Substitutions in a nanobody against an XRE family transcriptional regulator

The target was an XRE family transcriptional regulator from Bifidobacterium pseudolongum.

Target sequence: MSKPTQLSETEKGVRDFIRAQMGLHGENGFSLSKKTGRSYTYTRERVEGLRAWTIADVDTLSALWGIPVLEFFSQAVKLR

Starting nanobody, numbered sequentially rather than by an antibody scheme: EVQLVESGGGLVQTGGSLRLSCTASGSTSRIAGAGWYRQVPGTQYELVAGISEEGTINYEDSVKGRFTISRDNAKNTLYLQMNSLKPEDTGMYYCAGRQRGSYRISWGQGTQVTVSS

Here is the predicted structure of the unmutated complex.
């Protein structure tokens, strides 16, 4: 399916938190994709908000950046 | 914890320049990574520019070549030089930073940048 998914408010908050952390760690979509092991296209679509980040994606980024999962969501919800 | 204070926003003409500053105050530790984000009402937040603790710099494609991020670690101050401004650059600009040893992002209150035709 090539159509964008409409994101929930919390999914938007997660996207925005990830984008914020990317900036603070010096990541772009390409470099992040290399560190997560997902394709560039997969990563770009989620960074741009065309698809939602999954809970498994959050687990991966939580480990990458050293952010506890509950804290990750706590901060993401504040961005909604 | 740390408070971030932005300055330098305002109204400018297309083609103009602005320099944003963001100073950390009340701090007990250094800012590990920092960046500038913007929001145009009705749109998602957009990373404008970021600089990591190691000095790695990343720019959003739409500002590349026009904006320059820099910081002065001795003053805990982050800068964004914005040149060749376009109406599309209009928005609320937020400074964000992560302190060493913290999971939390500290955000400023934002400074308005308005670029007129």
């Amino acid at each position: 399916m090539s159509k964008p998914t409409q994101l929930s408010e919390t999914e938007k908050g997660v996207r925005d938190f990830i984008r914020a952390q990317m900036g603070l760690h010096g990541e772009n979509g390409f470099s992040l994709s290399k560190k997560t092991g997902r394709s560039y296209t997969y990563t770009r679509e989620r960074v741009e908000g065309l698809r939602a980040w999954t809970i498994a994606d959050v687990d991966t980024l939580s480990a990458l950046w050293g952010i506890p999962v509950l804290e990750f969501f706590s901060q993401a919800v504040k961005l909604r | 914890e740390v408070q971030l204070v932005e300055s330098g926003g305002g109204l400018v003409q297309t083609g103009g320049s602005l320099r944003l500053s963001c100073t950390a105050s009340g701090s007990t530790s250094r800012i590990a990574g920092a960046g500038w984000y913007r929001q145009v009402p009705g749109t998602q937040y957009e990373l404008v520019a970021g600089i990591s603790e190691e000095g790695t710099i990343n720019y959003e494609d739409s500002v590349k070549g026009r904006f320059t991020i820099s910081r002065d670690n001795a003053k805990n101050t982050l800068y964004l030089q914005m040149n060749s401004l376009k109406p599309e650059d209009t928005g609320m600009y937020y400074c964000a930073g992560r302190q060493r040893g913290s999971y939390r992002i500290s955000w400023g209150q934002g400074t308005q940048v308005t670029v007129s035709s």

Every structure and binding outcome here was computed, and none was measured.

The first step changed binder glycine 33 to asparagine in CDR1 and arginine 98 to valine in CDR3, and was flagged for a large predicted gain in affinity. Gly33 had only grazed target Leu24, whereas Asn33 packed against it and hydrogen-bonded to its backbone. Val98 kept the arginine's faint contact with target Leu24 and His25, and a compact, nonpolar side chain plausibly suited the leucine better. Elsewhere, binder Gln44 lost a hydrogen bond to the backbone of target Glu48, and binder Ser52 came off target His25. This step alone could not divide the credit. The double variant became the template, the design on which further substitutions were made and judged.

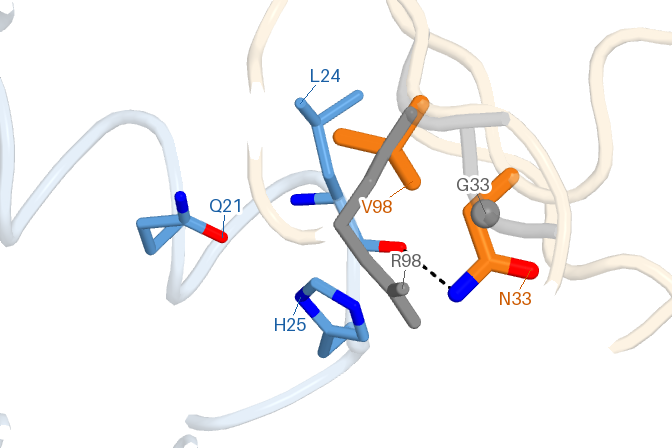
Glycine 33 to asparagine and arginine 98 to valine, with old side chains gray, new ones orange, and target Gln21, Leu24 and His25 blue. Dashes in these pictures mark polar contacts in a single prediction; the text follows the consensus of the predictions, so the two can differ.

The variant with glycine 97 to leucine, in CDR3, was predicted to be a weaker binder than the template. Gly97 had brushed target Leu24, but the leucine found no lasting contact with the target. Its bulk may have disturbed the loop while adding nothing to the interface, and Gly97 was kept.

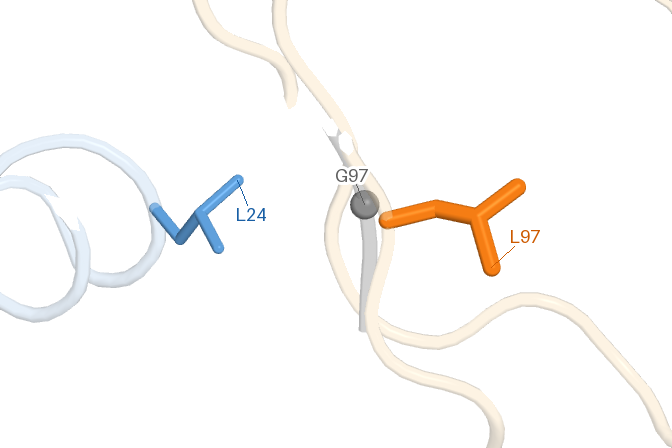
Glycine 97 to leucine, shown with target Leu24.

As a variant of the template, tyrosine 103 to leucine in CDR3 was modelled as a far weaker binder. Tyr103 had rested on target Ile67 while its backbone hydrogen-bonded to target Gln21 and Gln75. Leucine still reached Ile67 and Gln75 and added target Gly66, but the bond to Gln21 was gone. Hydrophobic character alone seemed insufficient, perhaps because the tyrosine ring helped position the loop. The tyrosine stayed.

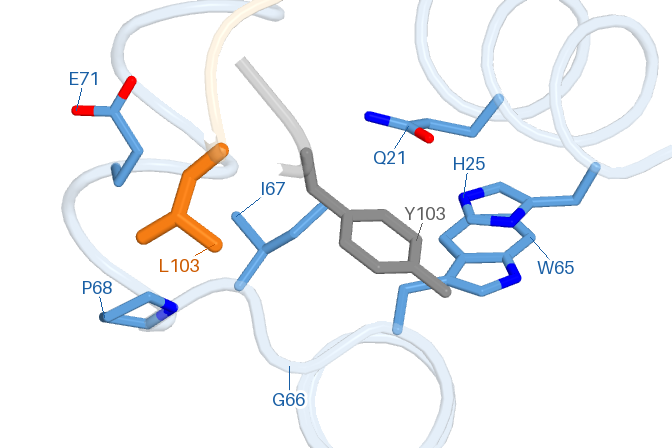
Tyrosine 103 to leucine, with target residues including Gln21, Gly66 and Ile67.

Changing asparagine 33 to glycine together with isoleucine 57 to threonine, in CDR2, gave a large loss of predicted affinity. Glycine gave up the hydrogen bond and the packing at target Leu24, while neither residue at binder position 57 held any steady contact. New contacts from binder Gln44, Asn58 and Val98 to target Arg19, Glu27 and Leu24, respectively, did not compensate. Removing Asn33 was the more visible cause, though the substitutions were not separated. Neither was carried forward.

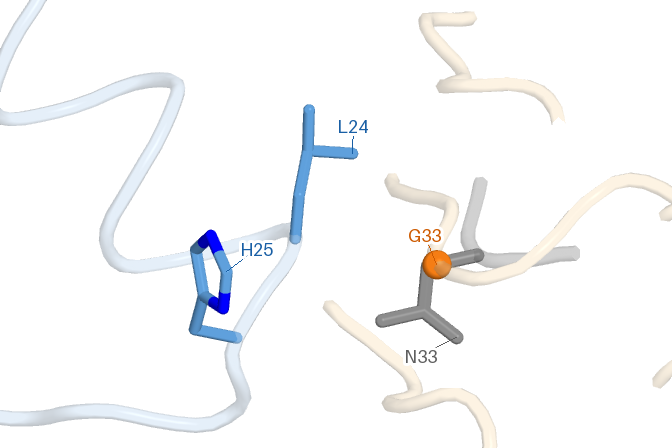
Asparagine 33 to glycine, shown with target Leu24 and His25.

The model suggested that asparagine 33 to arginine, combined with glycine 97 to arginine, greatly hindered recognition of the target. Arg33 lay against target Leu24 and His25 but lacked the hydrogen bond to the Leu24 backbone, and Arg97 found no stable partner. In CDR3, Tyr103 also lost its backbone bond to target Gln21, and Ile105 its packing on target Ala20. Either long, charged side chain could have unsettled the loop, and the template was unchanged.

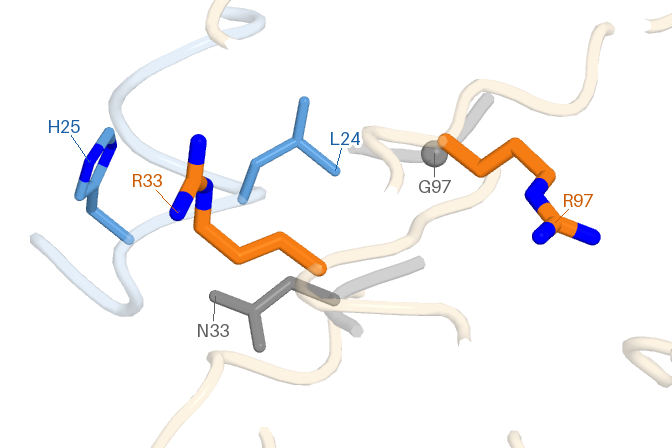
Asparagine 33 to arginine and glycine 97 to arginine, shown with target Leu24 and His25.

With alanine 34 to asparagine, in CDR1, the nanobody was expected to associate less readily than the template. Both residues made only glancing contact with target Leu24, so the contacts did not explain the loss. The substitution was dropped.

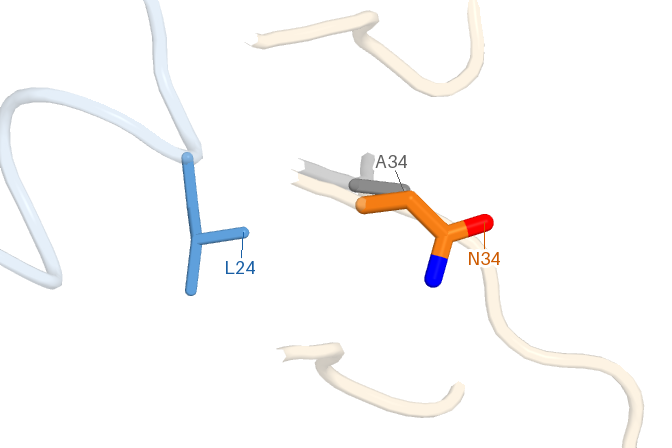
Alanine 34 to asparagine, shown with target Leu24.

The next step paired serine 29 to leucine with asparagine 33 to glycine, both in CDR1, and was flagged for a predicted loss of affinity. Binder position 29 had no settled contact before or after. Gly33 again gave up the hydrogen bond and packing at target Leu24, although binder Ser52 regained its contact with target His25. The recurrence pointed toward the value of Asn33, but a second substitution again clouded the comparison. The template stood.

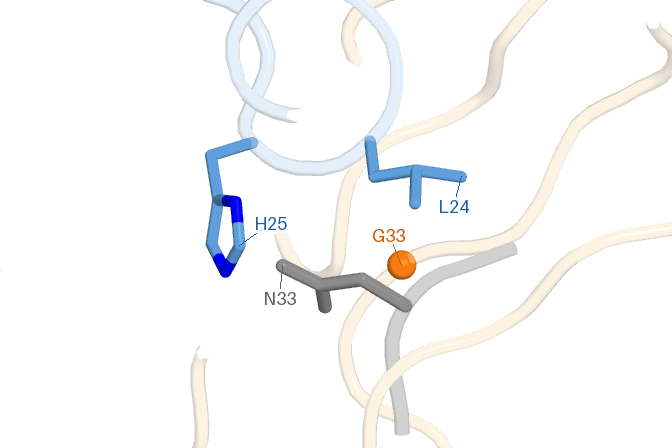
Asparagine 33 to glycine, beside target Leu24 and His25.

The glycine 97 to tryptophan variant was computed to be a weaker binder than the template. Like leucine, the indole ring failed to engage the target. Binder Tyr45 also stopped packing against target Asp16, and binder Tyr103 lost its backbone bond to target Gln75. Large side chains here seemed to offer the target nothing and perhaps shifted their neighbours, so glycine remained.

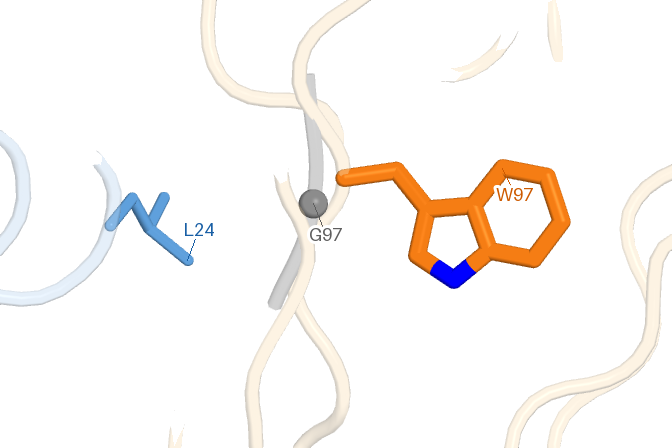
Glycine 97 to tryptophan, shown with target Leu24.

As a variant of the template, asparagine 33 to glutamine was predicted to bind more weakly. Glutamine still packed against target Leu24 but made no hydrogen bond to its backbone. The two side chains carry the same amide and differ by one methylene group, so this lone substitution suggested that reach mattered: the shorter chain placed the amide where the target backbone could use it. Asn33 was retained.

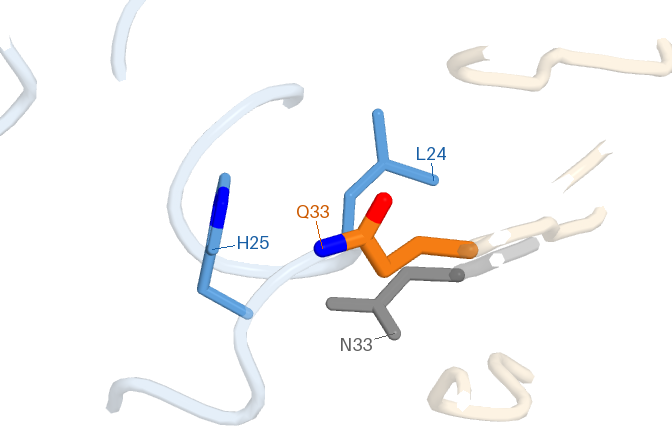
Asparagine 33 to glutamine, shown with target Leu24 and His25.

Changing isoleucine 105 to lysine, in CDR3, brought a large drop in predicted affinity. Ile105 had nestled among Phe17, Ala20, Gln21 and Leu24 on a target helix, with its backbone bonded to target Gln75. The lysine variant could not be placed reliably on the target, so its contacts were unknown. Burying a charge against this mostly nonpolar patch was probably too costly, and isoleucine stayed.

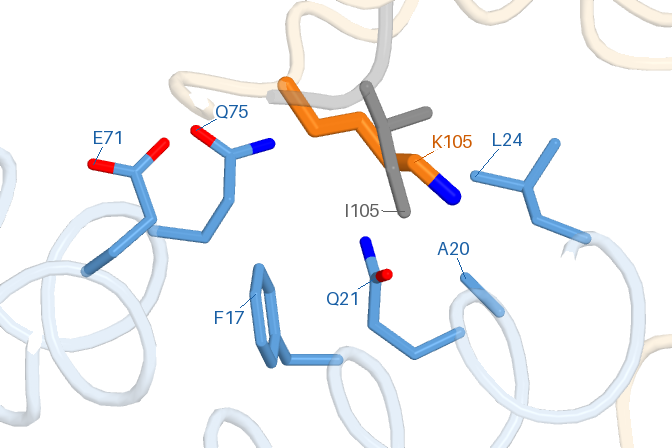
Isoleucine 105 to lysine, with target residues including Phe17, Ala20, Gln21 and Leu24.

The model suggested that glycine 35 to arginine, in CDR1, severely hindered recognition. Gly35 had just touched target Leu24, and with arginine no trustworthy binding arrangement emerged. A likely reading was that the site had no room for a long, charged side chain. The substitution was discarded.

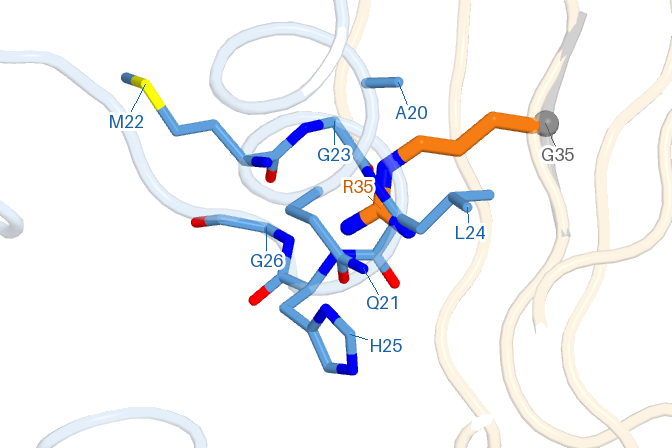
Glycine 35 to arginine, laid onto the template's pose beside target residues Ala20 through Gly26.

With tyrosine 103 to glutamate, the nanobody was expected to associate far less readily than the template. Glu103 kept the backbone bond to target Gln21 and the contact with target Ile67, and it gained a hydrogen bond to target His25 while losing the one to Gln75. Binder Val98 and Arg104 even added packing, so the contacts explained the size of the loss poorly. A carboxylate may have been a poor replacement for an aromatic ring beside the nonpolar Ile67. Tyr103 was kept.

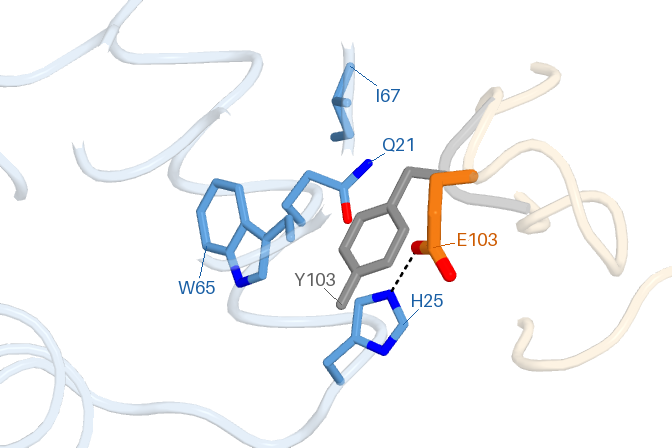
Tyrosine 103 to glutamate, shown with target Gln21, His25, Trp65 and Ile67.

Glycine 50 to threonine, in CDR2, was flagged for a predicted gain in affinity. Gly50 had scarcely reached target Gly23, whereas threonine packed against it. A glycine leaves a shallow spot on the surface of a helix, which the small, branched threonine plausibly filled. Binder Tyr103 lost its backbone bond to target Gln75, so that bond was apparently dispensable. This variant became the template.

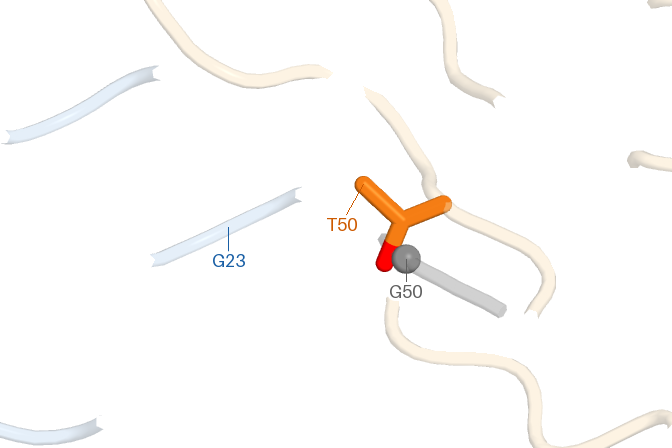
Glycine 50 to threonine, shown with target Gly23.

The alanine 34 to tyrosine variant was predicted to be a stronger binder than the new template. Tyr34 itself only skimmed target Leu24, as alanine and asparagine had, but binder Val98 now packed against that leucine. The benefit may therefore have been indirect, with the ring supporting nearby binder residues in a way that a small polar amide could not. Tyr34 joined the template.

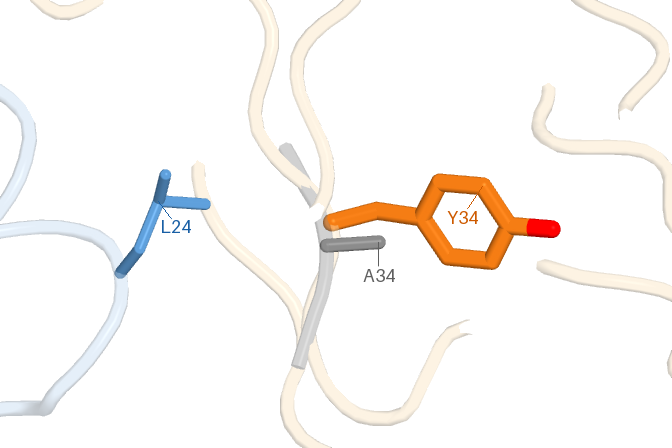
Alanine 34 to tyrosine, shown with target Leu24.

As a variant of this template, valine 98 to arginine was modelled as a far weaker binder. Valine had packed against target Leu24 and His25. Arginine kept hold of His25 and hydrogen-bonded to it, but left Leu24. Binder Ser102 also lost its backbone bond to target His25, and binder Tyr103 its packing on target Gln21. This reversal isolated one half of the first step and indicated that valine mattered in its own right, at least in this template. It was retained.

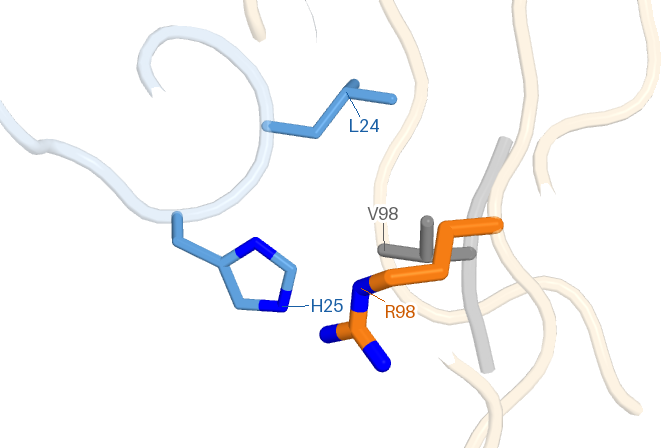
Valine 98 to arginine, shown with target Leu24 and His25.

Combining glycine 35 to arginine with serine 102 to arginine, in CDR3, gave a large loss of predicted affinity. In the template, Gly35 lay lightly against target Leu24 and the Ser102 backbone bonded to target His25. The modelled complex of the variant was too uncertain to interpret. Arg35 alone had done the same to an earlier template, so little could be learned about Arg102. Neither was adopted.

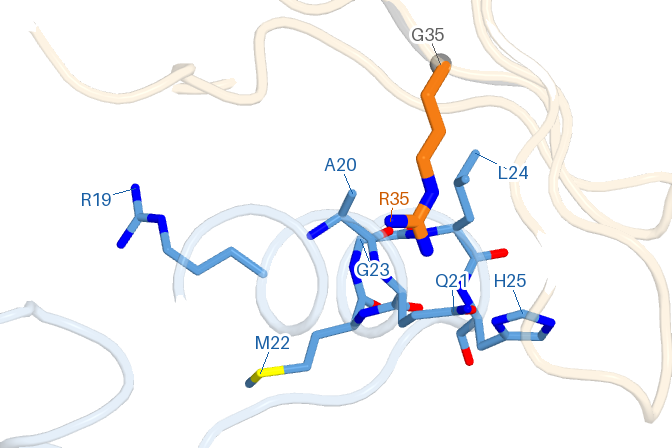
Glycine 35 to arginine, laid onto the template's pose beside target residues Arg19 through His25.

The model suggested that valine 98 to tyrosine strongly hindered recognition. Tyrosine packed against the same target residues as valine, Leu24 and His25, but contacts failed elsewhere. The backbones of binder Tyr45 and Ser102 lost their bonds to target Asp16 and His25, respectively, and binder Thr50 came away from target Gly23. Together with the arginine result, this implied that a large side chain here kept the rest of the nanobody from seating closely. Val98 stayed.

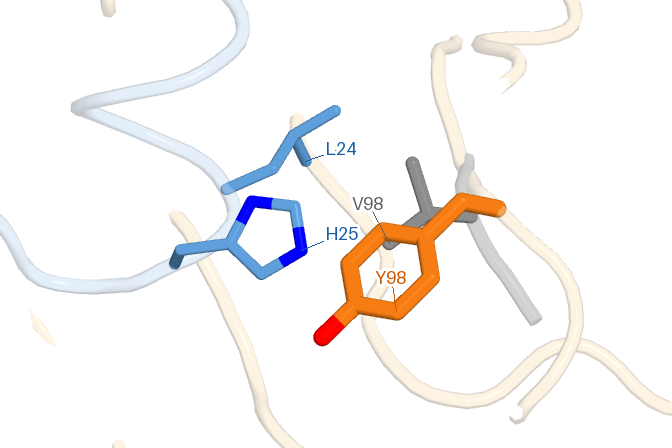
Valine 98 to tyrosine, shown with target Leu24 and His25.

With tyrosine 103 to glutamine, the nanobody was expected to associate far less readily than the template. In this template Tyr103 spanned target Gln21, His25, Trp65 and Ile67. Glutamine kept the backbone bond to Gln21 and the packing on Trp65 and Ile67, but no longer packed against Gln21 or His25, and binder Ser102 lost its bond to target His25. Nonpolar, acidic and neutral polar replacements had all fared badly, which suggested that the broad aromatic side chain was the useful feature. The substitution was set aside.

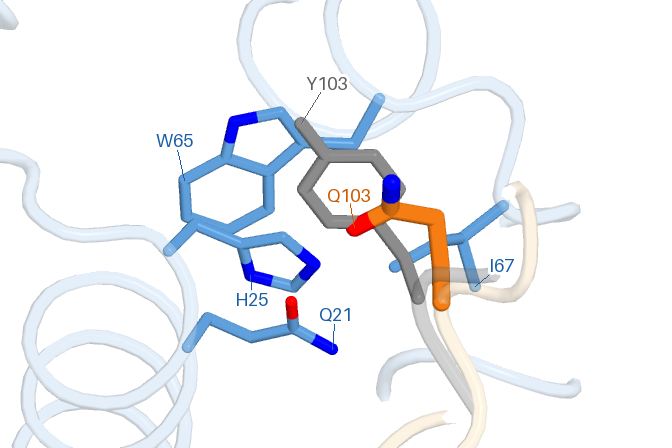
Tyrosine 103 to glutamine, shown with target Gln21, His25, Trp65 and Ile67.

The best design overall carried glycine 33 to asparagine, alanine 34 to tyrosine, glycine 50 to threonine and arginine 98 to valine. It was predicted to bind far better than the starting nanobody, and its interface was modelled with confidence.

Final sequence: EVQLVESGGGLVQTGGSLRLSCTASGSTSRIANYGWYRQVPGTQYELVATISEEGTINYEDSVKGRFTISRDNAKNTLYLQMNSLKPEDTGMYYCAGVQRGSYRISWGQGTQVTVSS

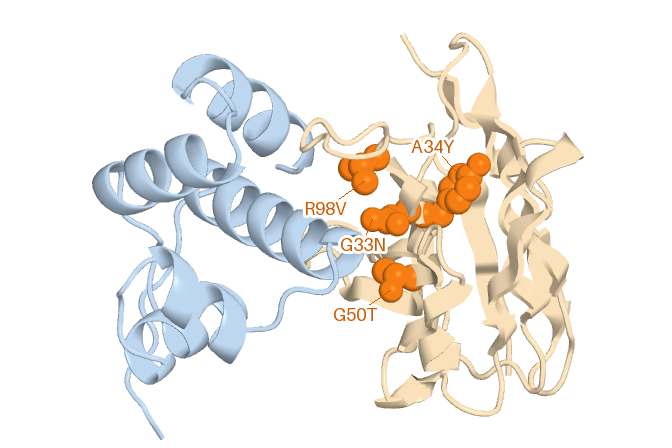
The whole final complex, with the target pale blue, the binder pale orange and the side chains that differ from the start as orange spheres.

The predictions favored a binder that fitted closely along the target helix from Arg15 to His25, especially around Leu24. In CDR3 this meant a nonpolar Ile105 on the helix face, a compact Val98 against target Leu24 and His25, and an aromatic Tyr103 bridging to target Trp65 and Ile67. In the other loops it meant a short amide, Asn33, for the backbone of target Leu24, a small Thr50 over target Gly23, and Tyr34, probably as indirect support. Framework residues Tyr37, Gln44, Tyr45 and Trp107 also held the helix, and binder Arg104 formed a salt bridge with target Glu71, although none of these was varied.

The predictions favored leaving glycine at binder positions 35 and 97. They disfavored lysine at 105, bulky residues at 98, asparagine at 34, a longer amide at 33 and loss of the ring at 103. Every variant that introduced a charged side chain fared far worse, even when it gained a hydrogen bond, so at the positions tested the predicted preference was for neutral side chains sized to the available space.